Biochemist: The target is the nitrogen assimilation regulatory protein.

Target sequence: MATAASNPPTVILADRNRHIRELLAREFAREGYAVKGCGLGREAALLAAAEGDILVVDGELPDMDAGRVVSEVRRVRPGLPVAVYAHEEDEARPCLGQPMVFYVPKRDDPAGLVKAVLEALRARPTGPAG

Starting antibody Fv: VH: EVQLVESGGGLVQPGGSLRLSCAASGFSFSLMEIHWVRQAPGKGLEWVGWIFFYDGYTDYADSVKGRFTISADTSKNTAYLQMNSLRAEDTAVYYCARLPPRRDYWGQGTLVTVSS VL: DIQMTQSPSSLSASVGDRVTITCRASQDIDDVVAWYQQKPGKAPKLLIYSADKLKSGVPSRFSGSGSGTDFTLTISSLQPEDFATYYCQQEYEDSGTFGQGTKVEIK

Co-folded model of the target and the binder:
């Protein structure tokens, strides 16, 4: 049986701001996504290593930067798409050289993040034959 | 880069009102928060409240709840602190700040003096 | 609300002294604590985040420790420019509550 559009993808969402996490979780849920949220980079690394179809990680978590989170996840899941959600591209720059890592500016409407995640999941399998 | 400039401070009588402005540059209205933090003369830092620009969500310290209102005007990239029913203990330098976990951006502060 | 209780409220020290400032949270906040330095007439500046991580450019004589409810800022060898007021802040909730501050004065 085909599982494509009928299986909701799971978003691992890391942002220290609880209000932002709750707002984004509602936006993703409206689009049919399952969301697992966390406020710390070490929690994000553990969750994303074990589950989820995409990691959405804030550029500046209280305990570690996004590059370190990506590095830890890549040891176990080298092909997991990652959206680095940050106000400045420089916050994402350390990890943008890796395949399947995208910068999404926080300056944009949250709908822009949801669209970027949807596009990343539709482009599966992975990006360039990296 | 975010740059913050407060304005609107001054002398006001007890029971009066005053509106402070925090003009931001390098700032989008999306998923950004601005905090107001005050410091009474010779005293410590006191968090006053914050606004999340996208949906206008606000929260306040108990000491100002019901008297202060934070708002934003996206067309001017500006946050406001409306202070009503002012009391002598509200005398302070008021900072607006963006306080992401590993960075801090502060304005220069604006002095509010509540005195007869 | 999460309360942050700093100790001591002030201390006197000489250049070269080891200075220790403590901060206690009213609930478990993991390691999500920042430390700020403030000099008279200036806005505060971030020194330490995540309890023990130095912000870029902060001298290595500053260190932080702790998790859960008890946190410490240490200056291993006090320098003339370190006479200032220091604040802890919880970053666990967006309310961002500060401790009451510790003034470090020259003896």
């Amino acid at each position: 049986m085909a599982t494509a559009a009928s299986n909701p993808p799971t978003v691992i969402l890391a942002d220290r701001n609880r209000h932002i996490r709750e707002l984004l979780a509602r936006e993703f849920a409206r689009e049919g996504y399952a969301v697992k949220g966390c406020g710390l980079g070490r929690e994000a690394a553990l969750l994303a290593a074990a589950e989820g179809d995409i990691l959405v990680v804030d550029g500046e978590l209280p305990d570690m930067d996004a590059g370190r989170v990506v590095s830890e996840v890549r040891r176990v899941r080298p092909g997991l798409p990652v959206a680095v959600y940050a106000h400045e591209e420089d916050e994402a720059r350390p990890c943008l050289g890796q395949p399947m890592v995208f910068y999404v500016p926080k300056r944009d409407d949250p709908a822009g993040l949801v669209k970027a995640v949807l596009e990343a999941l539709r482009a599966r399998p992975t990006g360039p034959a990296g | 880069e975010v740059q913050l400039v407060e304005s609107g401070g001054g002398l006001v009588q007890p029971g009066g009102s005053l509106r402070l402005s925090c003009a931001a540059s390098g700032f989008s209205f999306s998923l950004m928060e601005i905090h107001w933090v005050r410091q009474a003369p010779g005293k410590g830092l006191e968090w006053v409240g914050w606004i999340f620009f996208y949906d206008g969500y606000t929260d306040y310290a108990d000491s100002v709840k019901g008297r202060f209102t934070i708002s934003a005007d996206t067309s001017k990239n500006t946050a406001y602190l409306q202070m009503n029913s002012l009391r002598a203990e509200d005398t302070a330098v008021y900072y607006c700040a963006r306080l992401p976990p590993r960075r801090d951006y502060w304005g220069q502060g604006t002095l509010v003096t509540v005195s007869s | 609300d999460i309360q942050m209780t700093q100790s001591p409220s002030s201390l006197s020290a000489s250049v070269g002294d080891r200075v220790t400032i403590t901060c206690r949270a009213s609930q478990d906040i993991d390691d999500v604590v920042a430390w700020y330095q403030q000099k008279p007439g200036k806005a505060p500046k971030l020194l330490i985040y995540s309890a023990d991580k130095l912000k870029s450019g902060v001298p290595s004589r500053f260190s932080g420790s702790g998790s859960g409810t008890d946190f410490t800022l240490t200056i291993s060898s006090l320098q003339p420019e370190d006479f200032a007021t220091y604040y802890c802040q919880q970053e666990y909730e967006d309310s961002g509550t500060f401790g009451q501050g510790t003034k470090v004065e020259i003896k």

Structural biologist: Every structure and binding outcome here is computed rather than measured.

Biochemist: Numbering each chain sequentially, would arginine in place of VH Pro100 hurt the binder's grip?

Structural biologist: No, it is predicted to improve it. In CDR-H3, proline only grazes target Arg16 and Glu60. Arginine lies against Glu60 and forms salt bridges with it and Glu91, although VH Arg102 loses contact with target Asp65. A long, positive side chain probably suits this acidic patch. The substitution is kept.

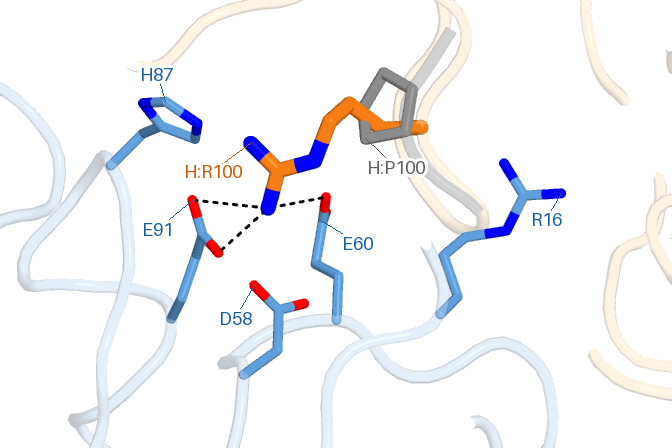
Arginine (orange) in place of VH Pro100 (gray), with target Arg16, Glu60 and Glu91 in blue. Only one of the repeated predictions is pictured each time, with dashes for its possible hydrogen bonds; the text goes by what most predictions agree on, which may be fewer bonds.

Biochemist: Does leucine in place of VH Arg102 hold the target more firmly than the best design so far?

Structural biologist: No, about as firmly in the prediction. Leucine still touches target Glu60, but gives up arginine's salt bridge to it and hydrogen bond to the Gly59 backbone. Those bonds seem dispensable, or are offset by a new one from the VL Glu93 backbone to target Arg16. Arg102 stays.

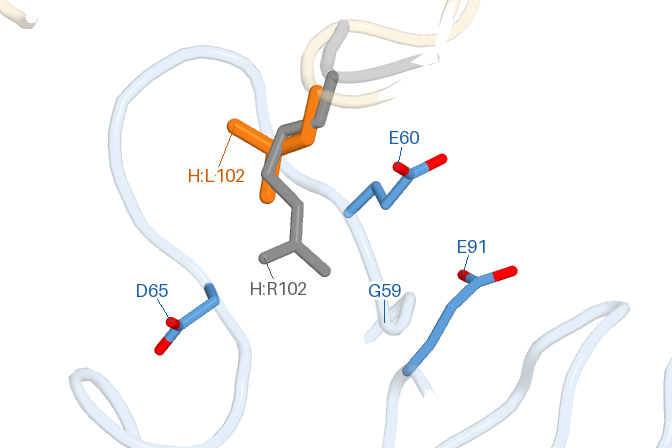
Leucine in place of VH Arg102, with target Gly59, Glu60 and Asp65.

Biochemist: Characterise the outcome of serine in place of VL Asp31.

Structural biologist: Improved predicted binding. This CDR-L1 position loses its salt bridge to target Arg42, and serine merely brushes Asp63. Removing a negative charge near that aspartate may outweigh the loss. Elsewhere, VH Arg102 regains target Asp65 and VL Asp30 meets Leu40, while VH Ser28 leaves Arg107. Serine is carried forward.

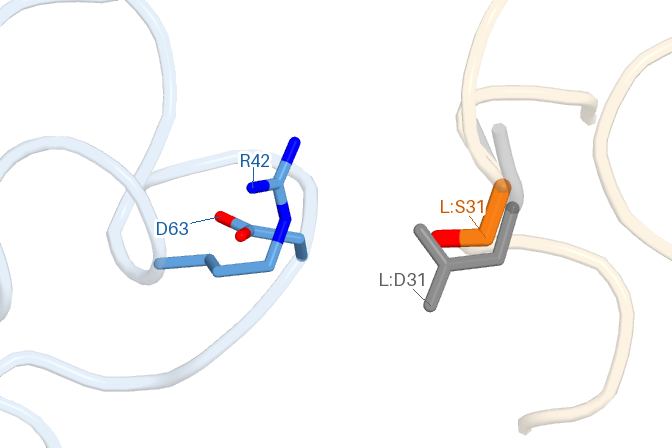
Serine in place of VL Asp31, with target Arg42 and Asp63.

Biochemist: Would tryptophan in place of VH Phe52 hurt the grip?

Structural biologist: Yes, it is expected to weaken binding. In CDR-H2, tryptophan keeps phenylalanine's contacts with target His19 and Ile20 and reaches Leu23 on the same helix. VH Arg102 also gains a salt bridge to target Asp65. However, VH Leu31 loses its backbone hydrogen bond to target His87 and its contacts with Asp108 and Asp109, so the larger ring may disturb neighbouring CDR-H1. Phe52 stays.

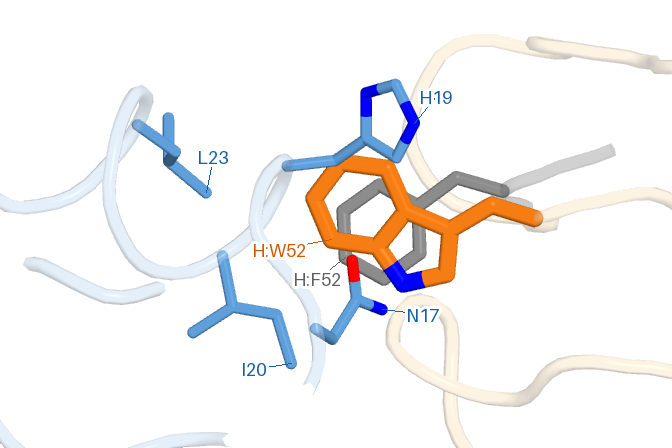
Tryptophan in place of VH Phe52, with target His19, Ile20 and Leu23.

Biochemist: I'm curious whether tyrosine in place of VL Gly96 leaves the target more firmly bound.

Structural biologist: No, the modelled hold is similar. Glycine in CDR-L3 makes no lasting contact, whereas tyrosine rests against target Arg16 and hydrogen-bonds to it. Meanwhile VL Asp94 shifts from target Asn17 to Arg18, and VL Asp30 nears the like-charged target Asp63, perhaps cancelling the gain. Glycine remains.

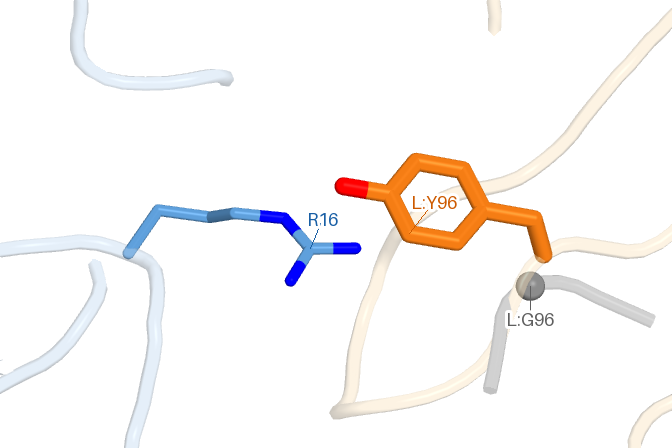
Tyrosine in place of VL Gly96, with target Arg16.

Biochemist: Describe the outcome of alanine in place of VL Val32.

Structural biologist: Computed binding improves. Both side chains touch target Pro62, but with alanine, VL Ser31 settles against Asp63. The smaller residue may let CDR-L1 sit closer. That is only a partial explanation, since VL Asp30 and VH Arg100 approach like charges on target Asp63 and Arg16, respectively, and VH Leu31 loses target Asp109. Alanine is kept.

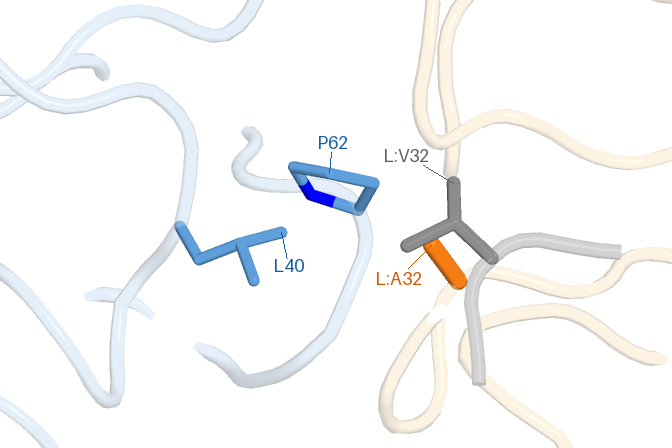
Alanine in place of VL Val32, with target Leu40 and Pro62.

Biochemist: With that alanine present, would tyrosine in place of VL Gly96 hurt the grip?

Structural biologist: No, predicted binding holds steady. Tyrosine again adds contact and a hydrogen bond with target Arg16, and VH Arg100 no longer sits close to that charge. VH Ser30 and VL Glu93 gain hydrogen bonds too, so the contacts don't explain the lack of benefit. Glycine stays.

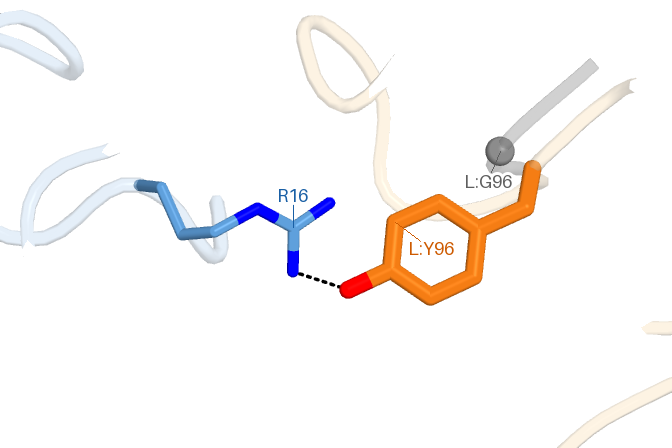
Tyrosine in place of VL Gly96, with target Arg16.

Biochemist: Does serine in place of VH Trp50 bind more firmly than the best design so far?

Structural biologist: No, it is modelled as about equally firm. Tryptophan in CDR-H2 leans on target Asn17 and His19, while serine makes no stable contact. Either the ring contributes little, or its loss is balanced as VH Arg100 and VL Lys53 part from target Arg16 and Arg68. Trp50 is retained.

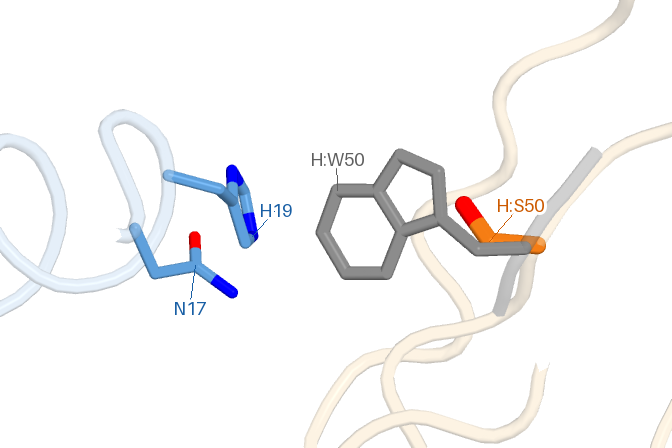
Serine in place of VH Trp50, with target Asn17 and His19.

Biochemist: Characterise the outcome of tyrosine in place of VH Leu31.

Structural biologist: Essentially unchanged predicted binding. Leucine touches target Lys106 and Arg107, and its backbone hydrogen-bonds to His87. Tyrosine keeps Lys106 but trades the others for Ile20, Pro110 and Leu113, while VH Phe52 loses target His19. The new hydrophobic contacts apparently only repay the losses, so tyrosine is not adopted.

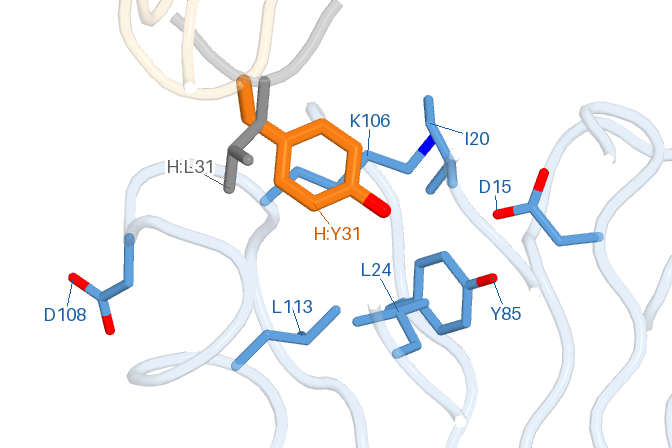
Tyrosine in place of VH Leu31, with target Ile20, Lys106 and Leu113.

Biochemist: Would arginine in place of VL Tyr92 loosen the grip?

Structural biologist: No, binding is expected to hold steady. Either CDR-L3 residue lies against target Leu40, and arginine adds a salt bridge to Glu43. VL Asp94 loses its hydrogen bond to the target Arg18 backbone, which may offset that. Tyr92 stays.

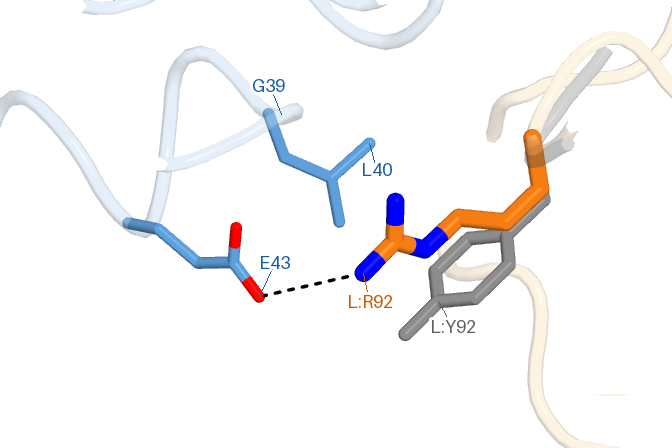
Arginine in place of VL Tyr92, with target Leu40 and Glu43.

Biochemist: I wonder whether proline in place of VL Lys53 gives a firmer hold.

Structural biologist: No, the computed hold is much the same. Lysine in CDR-L2 sits near the positive target Arg68. Proline removes that pairing and makes no persistent contact, while VH Ser30 gains a hydrogen bond to the target Arg107 backbone. The repulsion is probably mild, and lysine remains.

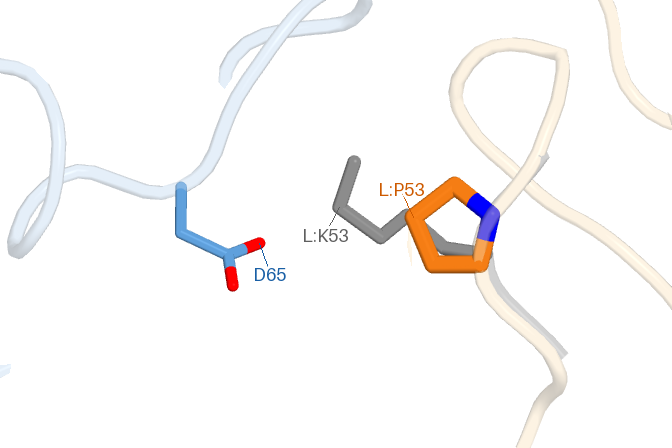
Proline in place of VL Lys53, with target Asp65.

Biochemist: Describe the combined outcome of methionine in place of VH Leu31, asparagine in place of VH Asp104 and asparagine in place of VL Glu91.

Structural biologist: Improved binding in the prediction. Methionine preserves leucine's contacts with target His87, Lys106 and Arg107, adds Tyr85, Asp108 and Asp109, and forms a hydrogen bond between its backbone and that of Arg107. Its flexible chain may follow this surface better. VH position 104, in CDR-H3, has no lasting contact before or after. In CDR-L3, VL position 91 loses a backbone hydrogen bond to target Arg16 and now only skims Arg16 and Pro62.

Elsewhere, VH Phe29 meets target His87 and Arg107, and target Glu60 gains a hydrogen bond with the VH Arg102 backbone but loses its salt bridge to VH Arg100. All three substitutions are kept, and none can be credited alone.

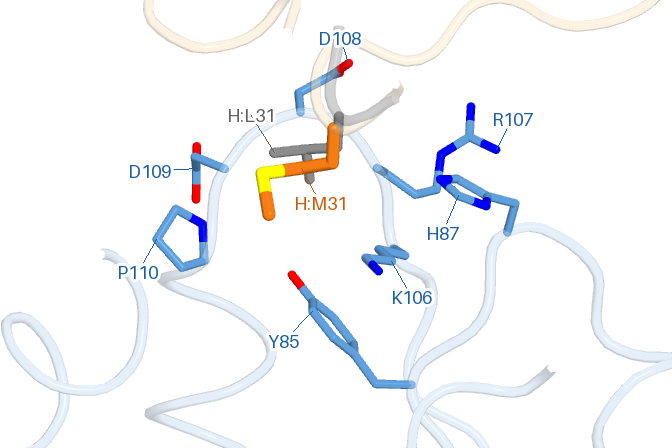
Methionine in place of VH Leu31, with target Tyr85, His87 and Lys106 through Pro110.

Biochemist: Would tryptophan in place of VH Phe29 hurt the grip?

Structural biologist: No, modelled binding stays about level. Both rings sit against target His87 and Arg107. Tryptophan also reaches Glu88, but its CDR-H1 neighbour, VH Ser30, stops packing against target Asp108, plausibly an even exchange. Phe29 stays.

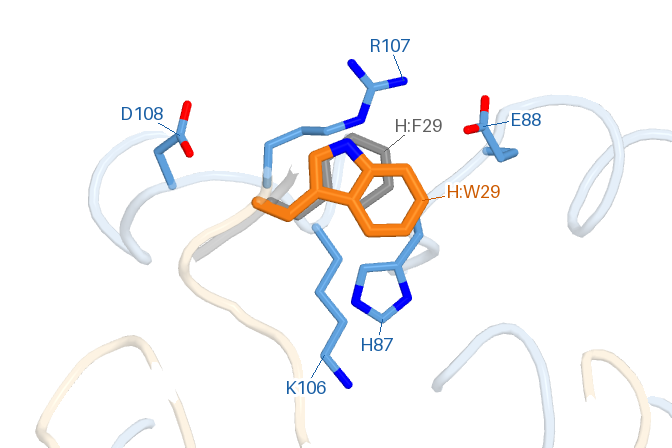
Tryptophan in place of VH Phe29, with target His87, Glu88 and Arg107.

Biochemist: Does aspartate in place of VH Glu33 hold more firmly than the best design so far?

Structural biologist: No, about as firmly, by prediction. Glutamate in CDR-H1 only grazes target Asn17 and Ile20, so shortening it out of reach probably costs little, even though VH Met31 loses target Asp108. Glutamate remains.

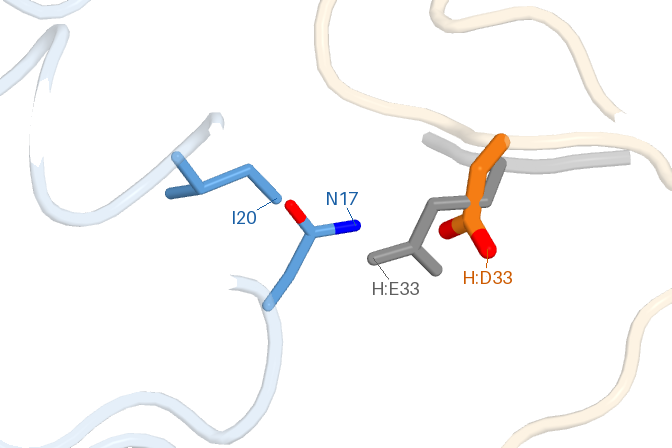
Aspartate in place of VH Glu33, with target Asn17 and Ile20.

Biochemist: Which design is best overall?

Structural biologist: The one from round twelve, with VH Met31, Arg100 and Asn104 and VL Ser31, Ala32 and Asn91. Its predicted binding is far better than the starting design's, and its interface is modelled with confidence.

Final sequence: VH: EVQLVESGGGLVQPGGSLRLSCAASGFSFSMMEIHWVRQAPGKGLEWVGWIFFYDGYTDYADSVKGRFTISADTSKNTAYLQMNSLRAEDTAVYYCARLRPRRNYWGQGTLVTVSS VL: DIQMTQSPSSLSASVGDRVTITCRASQDIDSAVAWYQQKPGKAPKLLIYSADKLKSGVPSRFSGSGSGTDFTLTISSLQPEDFATYYCQQNYEDSGTFGQGTKVEIK

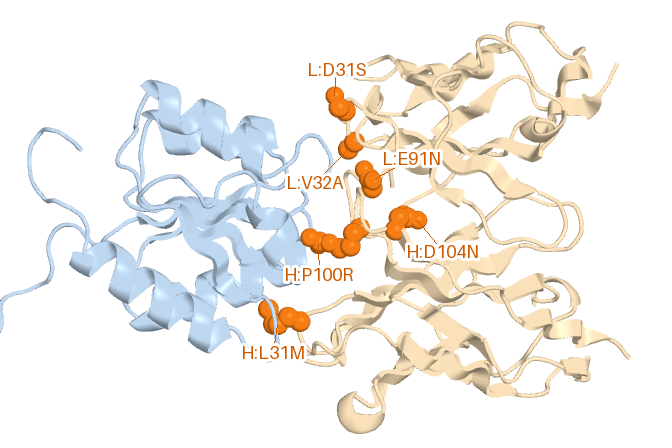
The final complex, with the target pale blue, the binder pale orange and side chains that differ from the start as orange spheres.

Biochemist: What does this target want from a binder?

Structural biologist: The predictions favor positive CDR-H3 side chains facing its acidic patch. In the final model, VH Arg100 pairs with target Asp58, and VH Arg103 with Glu60, Asp90 and Glu91. They favor aromatics at VH Phe52, Tyr54 and Tyr57 against the target helix bearing His19, Ile20 and Leu23. A flexible hydrophobic residue at VH position 31 fits along target Lys106 to Asp109, though methionine's support comes only from a combined round. In VL, they favor small, uncharged residues at positions 31 and 32, beside target Asp63 and Pro62, while VL Asp30 and Asp94 pair with target Arg42 and Arg16.

They argue against tryptophan at VH position 52 and aspartate at VL position 31. Nor do they reward added contacts alone, since larger rings at VH positions 29 and 31 or VL position 96 touch more of the target without improving predicted binding.